The target is an archaeal peptidylprolyl isomerase, a type of enzyme that speeds cis–trans switching of the peptide bond before proline.

Target sequence: MPMRIPGRYAHARHILVGSKSEAQAILNEITNARKPLRMFKKMARDYSKCPTAEKKGDLGEFHERQMDPAFSRQVWAQELESCDCFIKTRFGFHLIWVHSRDD

The site combines strand residues such as Y9, H14 and H94, helical residues including P51 and E54, and loops carrying M3 to I5, R65 to D68, and R90 and F91. The binder is a nanobody, numbered sequentially like the target rather than by an antibody scheme.

Starting sequence: EVQLVESGGGLVQAGGSLRLFCAASGFTVSLYPMSWLRQAPGKRREWVALITVSGLPLYADSVKDRFTISRDNAKNTVSLQMNSLKPEDTAIYFCARAQNMFPGSFEEDGKYWGQGTQVTVSS

Predicted structure:
Amino acid sequence: MPMRIPGRYAHARHILVGSKSEAQAILNEITNARKPLRMFKKMARDYSKCPTAEKKGDLGEFHERQMDPAFSRQVWAQELESCDCFIKTRFGFHLIWVHSRDD
Amino acid sequence: EVQLVESGGGLVQAGGSLRLFCAASGFTVSLYPMSWLRQAPGKRREWVALITVSGLPLYADSVKDRFTISRDNAKNTVSLQMNSLKPEDTAIYFCARAQNMFPGSFEEDGKYWGQGTQVTVSS
């Protein structure tokens, strides 16, 4: 039985880009797609600057304190299985897709 | 208390291989993202590799396809298999408990790292 540290866990994907204009263009592609998750995965693989691009943006499961605070706040705020915005951190601009999270 | 102890460094010819080990105490490695960092003389510490809580390995472009990060949950250790070594891989290598999974963030979160192990690659 694996132990868990106190707090909340989530499973999410992200796309990291260097500019607001790149983030907005990618967001438009995702929101206009007939299959938004498939488009999110494609955009992550093709455009994300994070090494997780190789895994189509997949971050795996993570604890709320194992990410940038602004990133984690968005993960626990946004609608599951959707992407309708991007956020800024000191790393650049992130589009986030949350598969699951603890309440 | 959290402690990380690196080992396995040494002198090796270019093209050779080394395996680094990181022994952790005071916490369970499988509950945290774990990373390897390195610092060459006169340079900033740079991120090398990370293994996520779920076991997903991530690598810096400079080491991709040559290095493999792995985790042994039973021994509470993390290792870094380094193949096809180049002189530019010469550095002190540090194991760290990562604060987040984004490249570059580990420079500020280095309060949970070990003393390092020297790797020297000769031509």

At the start, the binder's CDR1 loop lies against the target's N-terminal stretch and Q66, CDR2 rests near target P51, and CDR3 reaches target H14, M67, F91 and H94. Each design is made from the baseline, the best sequence so far, and compared with it. All structures and effects on binding described here are computed, and none is measured.

What happens with Y59M in the binder's CDR2?

Prediction: The substitution is tolerated, with no real gain, so the baseline keeps Y59. Tyrosine only grazes target P51, and methionine does the same, suggesting that the aromatic ring adds little to the interface. A salt bridge appears elsewhere, between binder D109 and target R90, without improving the design's standing.

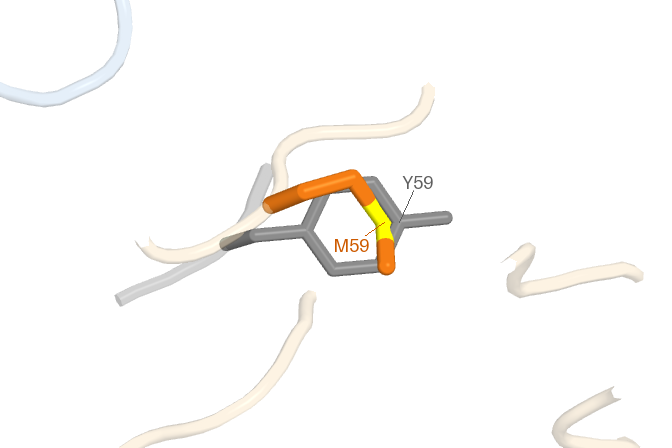
Y59M is shown with the old side chain in gray and the new in orange, and no target residue (blue in other close-ups) is near enough to draw. Only one of the repeated predictions is pictured each time, with dashes for its possible hydrogen bonds; some don't hold up in repeat predictions, and the text doesn't count them.

How does the binder respond to Q99Y in CDR3?

Prediction: This is expected to be damaging. Q99 makes only glancing contact with target R65, Q66 and M67, yet with tyrosine there the binder cannot be placed reliably. A rigid ring may fit poorly where a flexible amide sits.

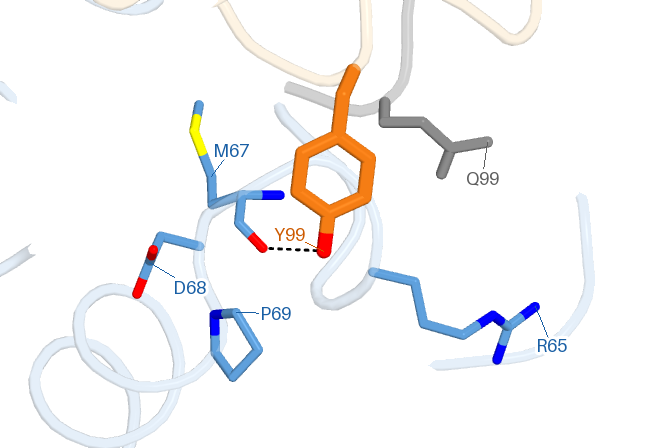
Q99Y is shown beside target R65, M67, D68 and P69.

What does S54G do in CDR2?

Prediction: Removing this side chain is damaging. Binder S54 just brushes target G60 and E61, and the glycine design has no dependable pose. Such light contacts hardly explain the loss, though glycine's extra backbone freedom could loosen the loop.

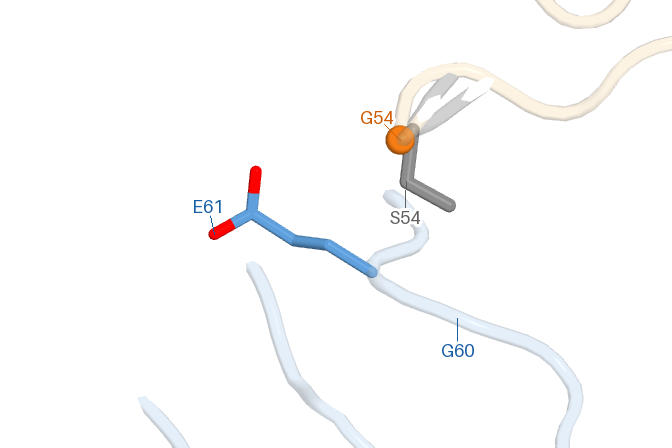
S54G is shown near target G60 and E61.

What about S105D in CDR3?

Prediction: Aspartate is predicted to be damaging here. Binder S105 rests against target F91, and after the substitution the arrangement of the complex is uncertain. One possible cause is the cost of stripping water from a carboxylate next to an aromatic ring, even with target R90 nearby.

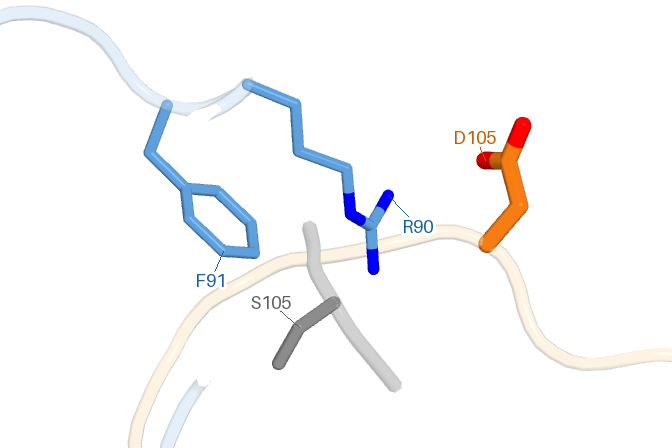
S105D is overlaid on the earlier pose, with target R90 and F91.

How do Q99Y and E108D fare together?

Prediction: This CDR3 pair is damaging. Binder Q99 skims target R65, Q66 and M67, while binder E108 has no consistent partner, and the new design yields no trustworthy placement. Q99Y is already damaging alone, so shortening the acidic side chain at 108 offers no rescue, though its own effect is unknown.

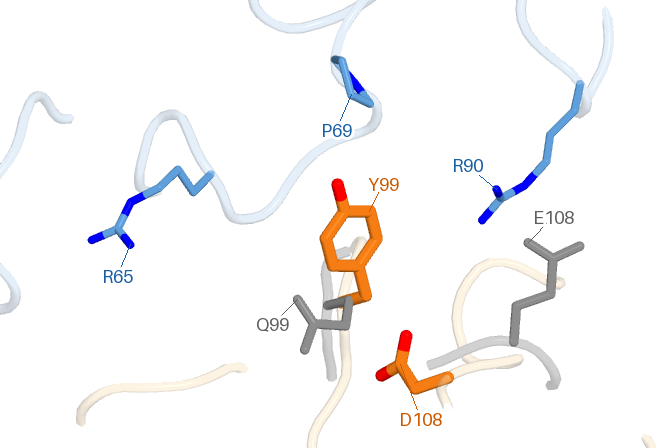
Q99Y and E108D are shown with target R65, P69 and R90.

What is the effect of N100G in CDR3?

Prediction: It is predicted to be severely damaging. Binder N100 sits against target M67, whereas the glycine design has no well-defined binding position. Glycine both removes the side chain and frees the backbone, and either could unsettle the neighboring binder residues M101 and F102, which also lie against M67.

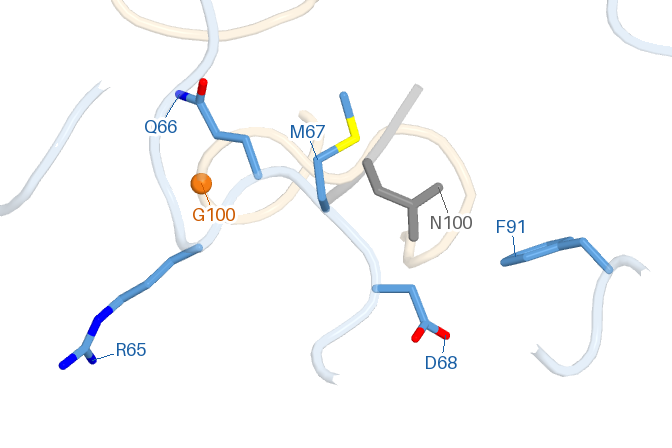
N100G is overlaid on the earlier pose, with target R65, Q66, M67, D68 and F91.

How does CDR3 take P103F?

Prediction: The substitution is damaging. Binder P103 lies against target P51, and with phenylalanine the complex has no clear arrangement. Proline restricts the backbone and may hold the loop tip in shape, a job that a bulkier residue with a freer backbone is unlikely to do.

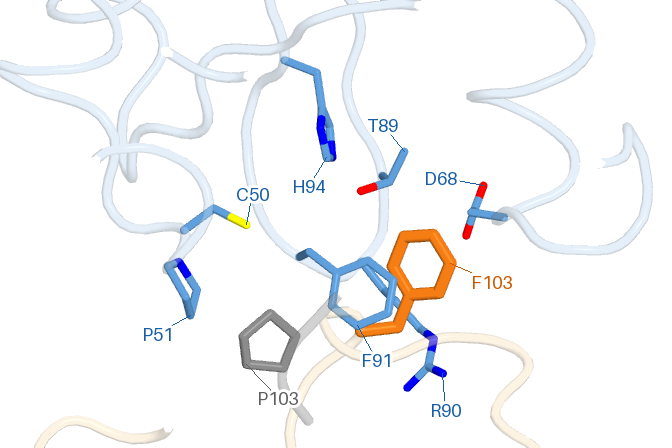
P103F is overlaid on the earlier pose, with target residues including C50, P51, F91 and H94.

What follows from V53L in CDR2?

Prediction: The substitution is advantageous, and L53 joins the baseline. Valine only just reaches target E61 and Q66, while leucine settles against target Y9. The additional carbon plausibly gives this hydrophobic side chain the reach to meet the tyrosine ring without bringing along a polar group that needs a partner.

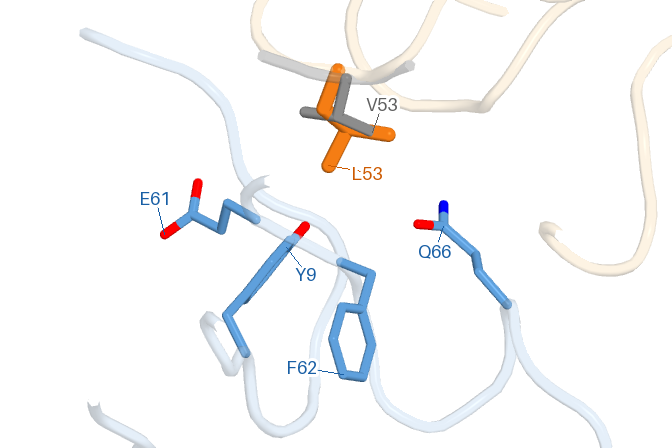
V53L is shown among target Y9, E61, F62 and Q66.

What if CDR3 takes both Q99S and N100Y?

Prediction: The combination is severely damaging. In the baseline, Q99 lightly touches target R65, Q66 and M67, and binder N100 contacts target M67 and F91. Shrinking one and enlarging the other leaves no reliable pose. Tyrosine may crowd position 100, but the two substitutions cannot be separated here.

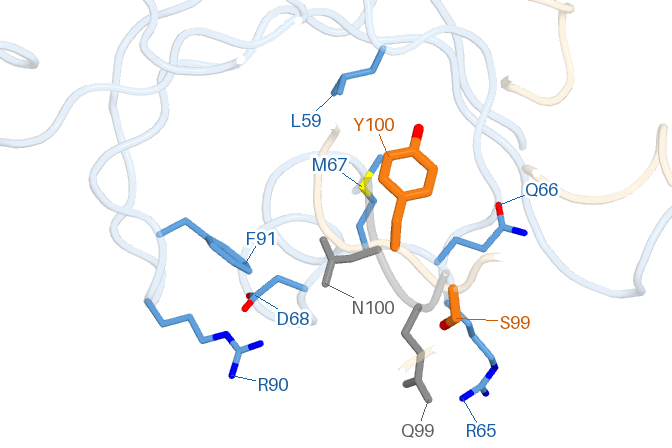
Q99S and N100Y are shown with nearby target residues, including Q66, M67, D68 and F91.

How does L53R compare with the baseline?

Prediction: Arginine at this CDR2 position is expected to be severely damaging. Leucine lies against target Y9, but the arginine design cannot be positioned with confidence. Although arginine can stack on aromatic rings, its length and charge seem ill suited to a spot that accommodates leucine.

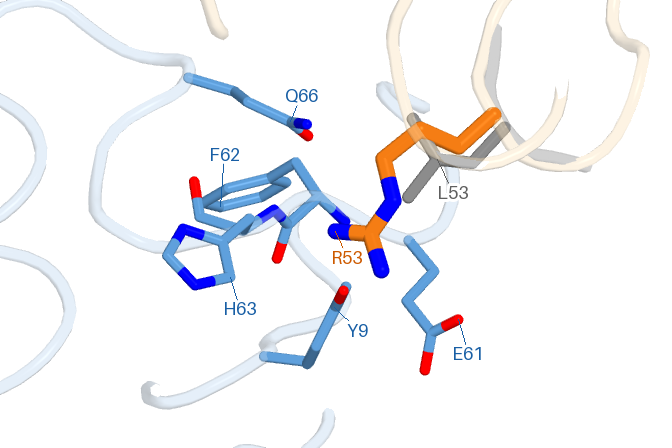
L53R is overlaid on the earlier pose, with target Y9, E61, F62, H63 and Q66.

What does T28E do in CDR1?

Prediction: It is damaging. Binder T28 makes faint contact with target M3, while glutamate finds no lasting partner. A carboxylate has little to offer a nonpolar methionine, but so small a change in contacts does not fully explain the result.

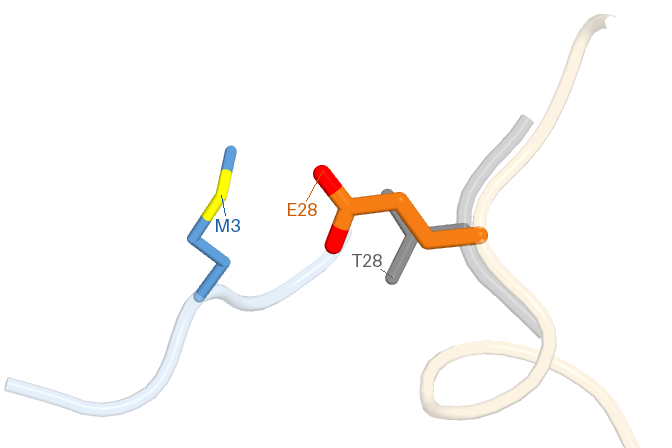
T28E is shown next to target M3.

What happens when F106R and G110Y are combined in CDR3?

Prediction: The pair is predicted to be advantageous, and both enter the baseline. Neither original residue touches the target consistently, and neither does the new Y110. Binder R106, however, lies against target R90. That brings two positive charges close, which normally carries a cost, though arginines can stack their flat ends together.

Elsewhere, binder M101 gains a backbone-to-backbone hydrogen bond with target Q66, and binder S105 loses its contact with target F91. This suggests that the loop sits a little differently, and the gain cannot be assigned to either substitution alone.

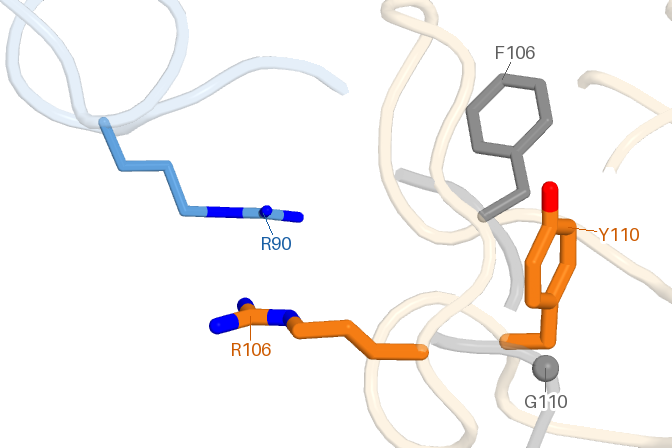
F106R and G110Y are shown with target R90, the previous binder overlaid on the new pose.

What about F102M in CDR3?

Prediction: Methionine is advantageous and is carried into the baseline. Phenylalanine sits among target H14, M67, F71, F91 and H94. Methionine keeps all these partners but F71 and picks up target C50, while the adjacent binder M101 now also rests against target Q66. A flexible nonpolar chain may follow the shape of this pocket better than a rigid ring does.

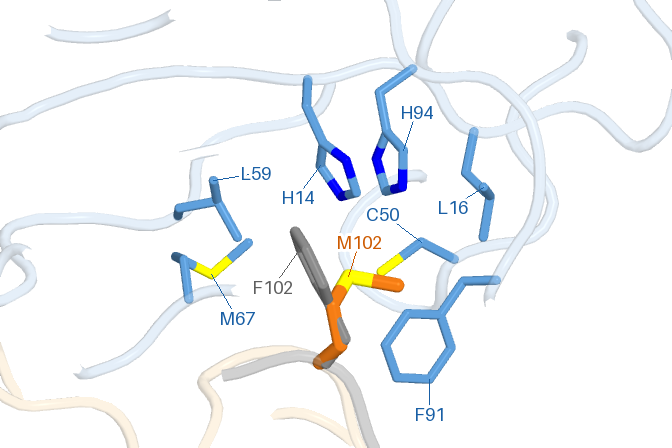
F102M is shown among target H14, L16, C50, L59, M67, F91 and H94.

How do L31W in CDR1 and D109W in CDR3 fare together?

Prediction: They are expected to be severely damaging. Binder L31 nestles against target M3 and I5 and makes a backbone hydrogen bond to target Q66, while binder D109 forms a salt bridge with target R90. With both tryptophans, the binder's position is unresolved. Tryptophan cannot make that salt bridge and may be too large at 31, so either substitution could be responsible.

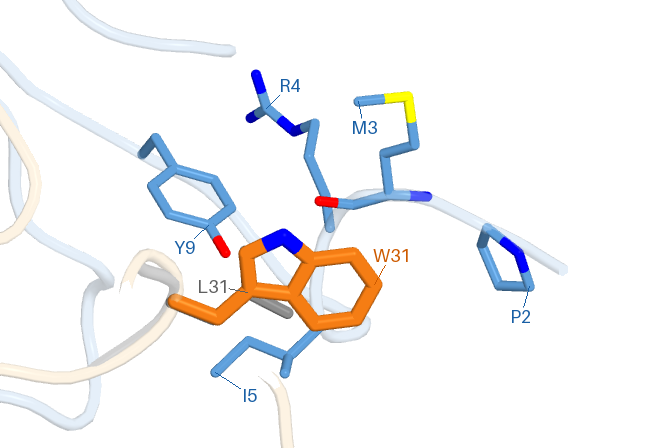
L31W is overlaid on the earlier pose, with target P2, M3, R4, I5 and Y9.

What follows from P33T in CDR1 together with N100Y in CDR3?

Prediction: This design is damaging. Binder P33 rests on target Q66, a contact that threonine does not keep. Binder N100 touches target M67 and hydrogen-bonds to target D68, whereas tyrosine spreads across target Q66, M67, D68 and P69 without that bond.

Meanwhile, binder L53 and M101 no longer pack against target Q66, and binder M102 comes away from target M67. The ring's wider footprint seems not to repay these losses, although each substitution's share is unknown.

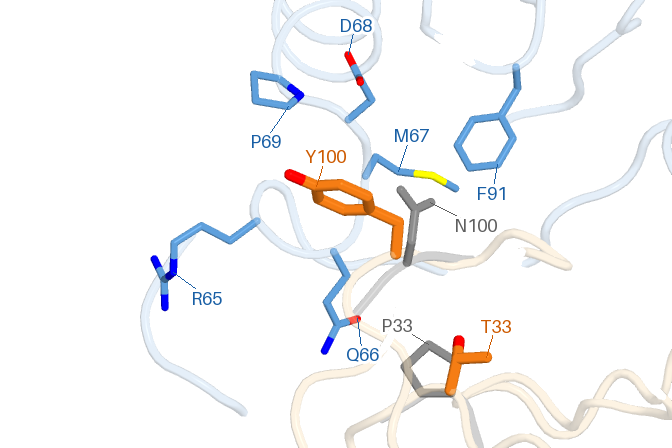
P33T and N100Y are shown with target R65, Q66, M67, D68, P69 and F91.

How does the binder respond to N100K?

Prediction: Lysine is severely damaging. It might look like a natural partner for target D68, but where asparagine hydrogen-bonds to D68 and lies against target M67, the lysine design has no credible placement. This CDR3 position may depend more on the geometry of a short amide than on charge attraction.

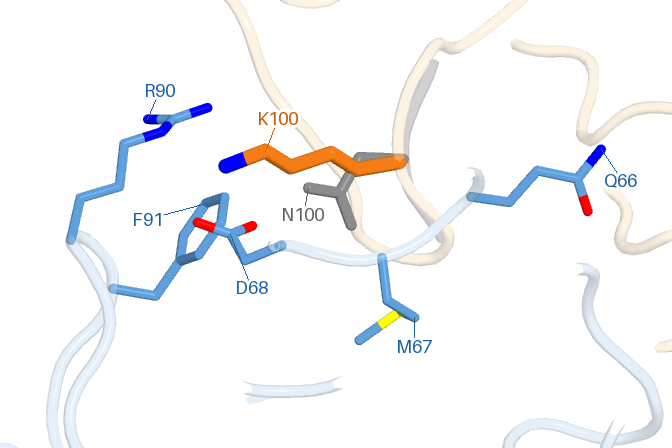
N100K is overlaid on the earlier pose, with target Q66, M67, D68, R90 and F91.

What if CDR1 takes both L31R and Y32I?

Prediction: The pair is predicted to be severely damaging. Binder L31 contacts target M3 and I5 and makes a backbone hydrogen bond to target Q66, and arginine exchanges all of this for contact with target R4. Binder Y32 also lies against I5, while isoleucine has no regular partner. Binder L53 loses its contact with Q66 as well. Leaving the nonpolar M3 and I5 patch is a likely cause, and both substitutions could contribute.

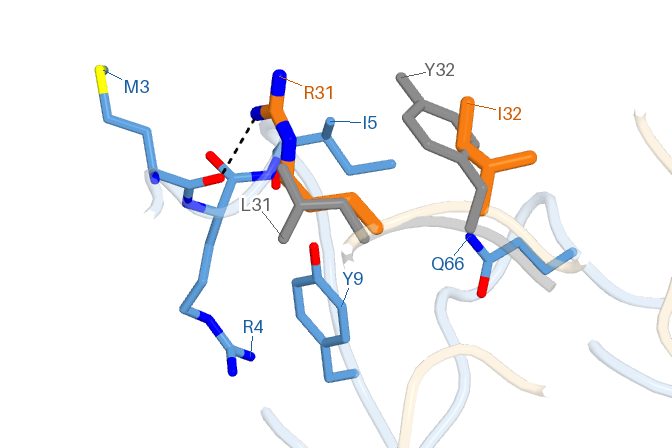
L31R and Y32I are shown with target M3, R4, I5, Y9 and Q66.

What is the effect of T52S in CDR2?

Prediction: Serine is tolerated but brings no clear benefit, so T52 stays. Both residues merely skim target L59, suggesting that threonine's methyl group matters little. Elsewhere, binder L56 gains contact with L59 while binder M101 loses its packing against target F62 and Q66, changes that may roughly cancel.

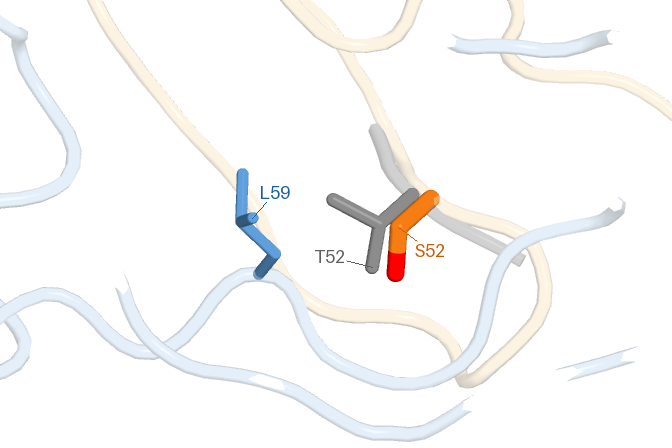
T52S is shown beside target L59.

The best design overall carries V53L, F102M, F106R and G110Y. It is predicted to be far better than the starting sequence, with moderate confidence in its modelled interface.

Final sequence: EVQLVESGGGLVQAGGSLRLFCAASGFTVSLYPMSWLRQAPGKRREWVALITLSGLPLYADSVKDRFTISRDNAKNTVSLQMNSLKPEDTAIYFCARAQNMMPGSREEDYKYWGQGTQVTVSS

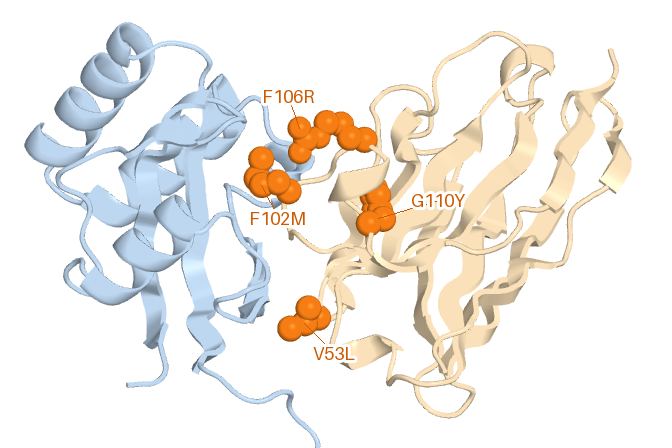
The whole final complex is shown with the target in pale blue, the binder in pale orange and the side chains that differ from the start as orange spheres.

What does this target want from a binder? The predictions favor a CDR3 that puts a nonpolar side chain into the pocket lined by target H14, C50, M67, F91 and H94, with methionine at 102 preferred to phenylalanine. Around it, binder N100 offers a short amide to target D68, binder M101 pairs its backbone with target Q66, and binder P103 meets target P51. Further along, binder D109 forms a salt bridge with target R90, and binder R106 and Y110 are favored as a pair.

Outside CDR3, the predictions favor leucine at 53 against target Y9 and Q66, and a CDR1 in which L31 and Y32 cover the target's nonpolar N-terminal patch while P33 rests on Q66. Binder W47 and L58 contact target P51, and binder K64 forms a salt bridge with target E54, though these three binder positions are not varied. Positions 52 and 59 accept the substitutions tried.

The clearest things to avoid are glycine or lysine at 100 and arginine at 53, along with the pairs Q99S and N100Y, L31W and D109W, and L31R and Y32I. The predictions also disfavor tyrosine at 99, phenylalanine at 103, glycine at 54, glutamate at 28, aspartate at 105, and P33T combined with N100Y.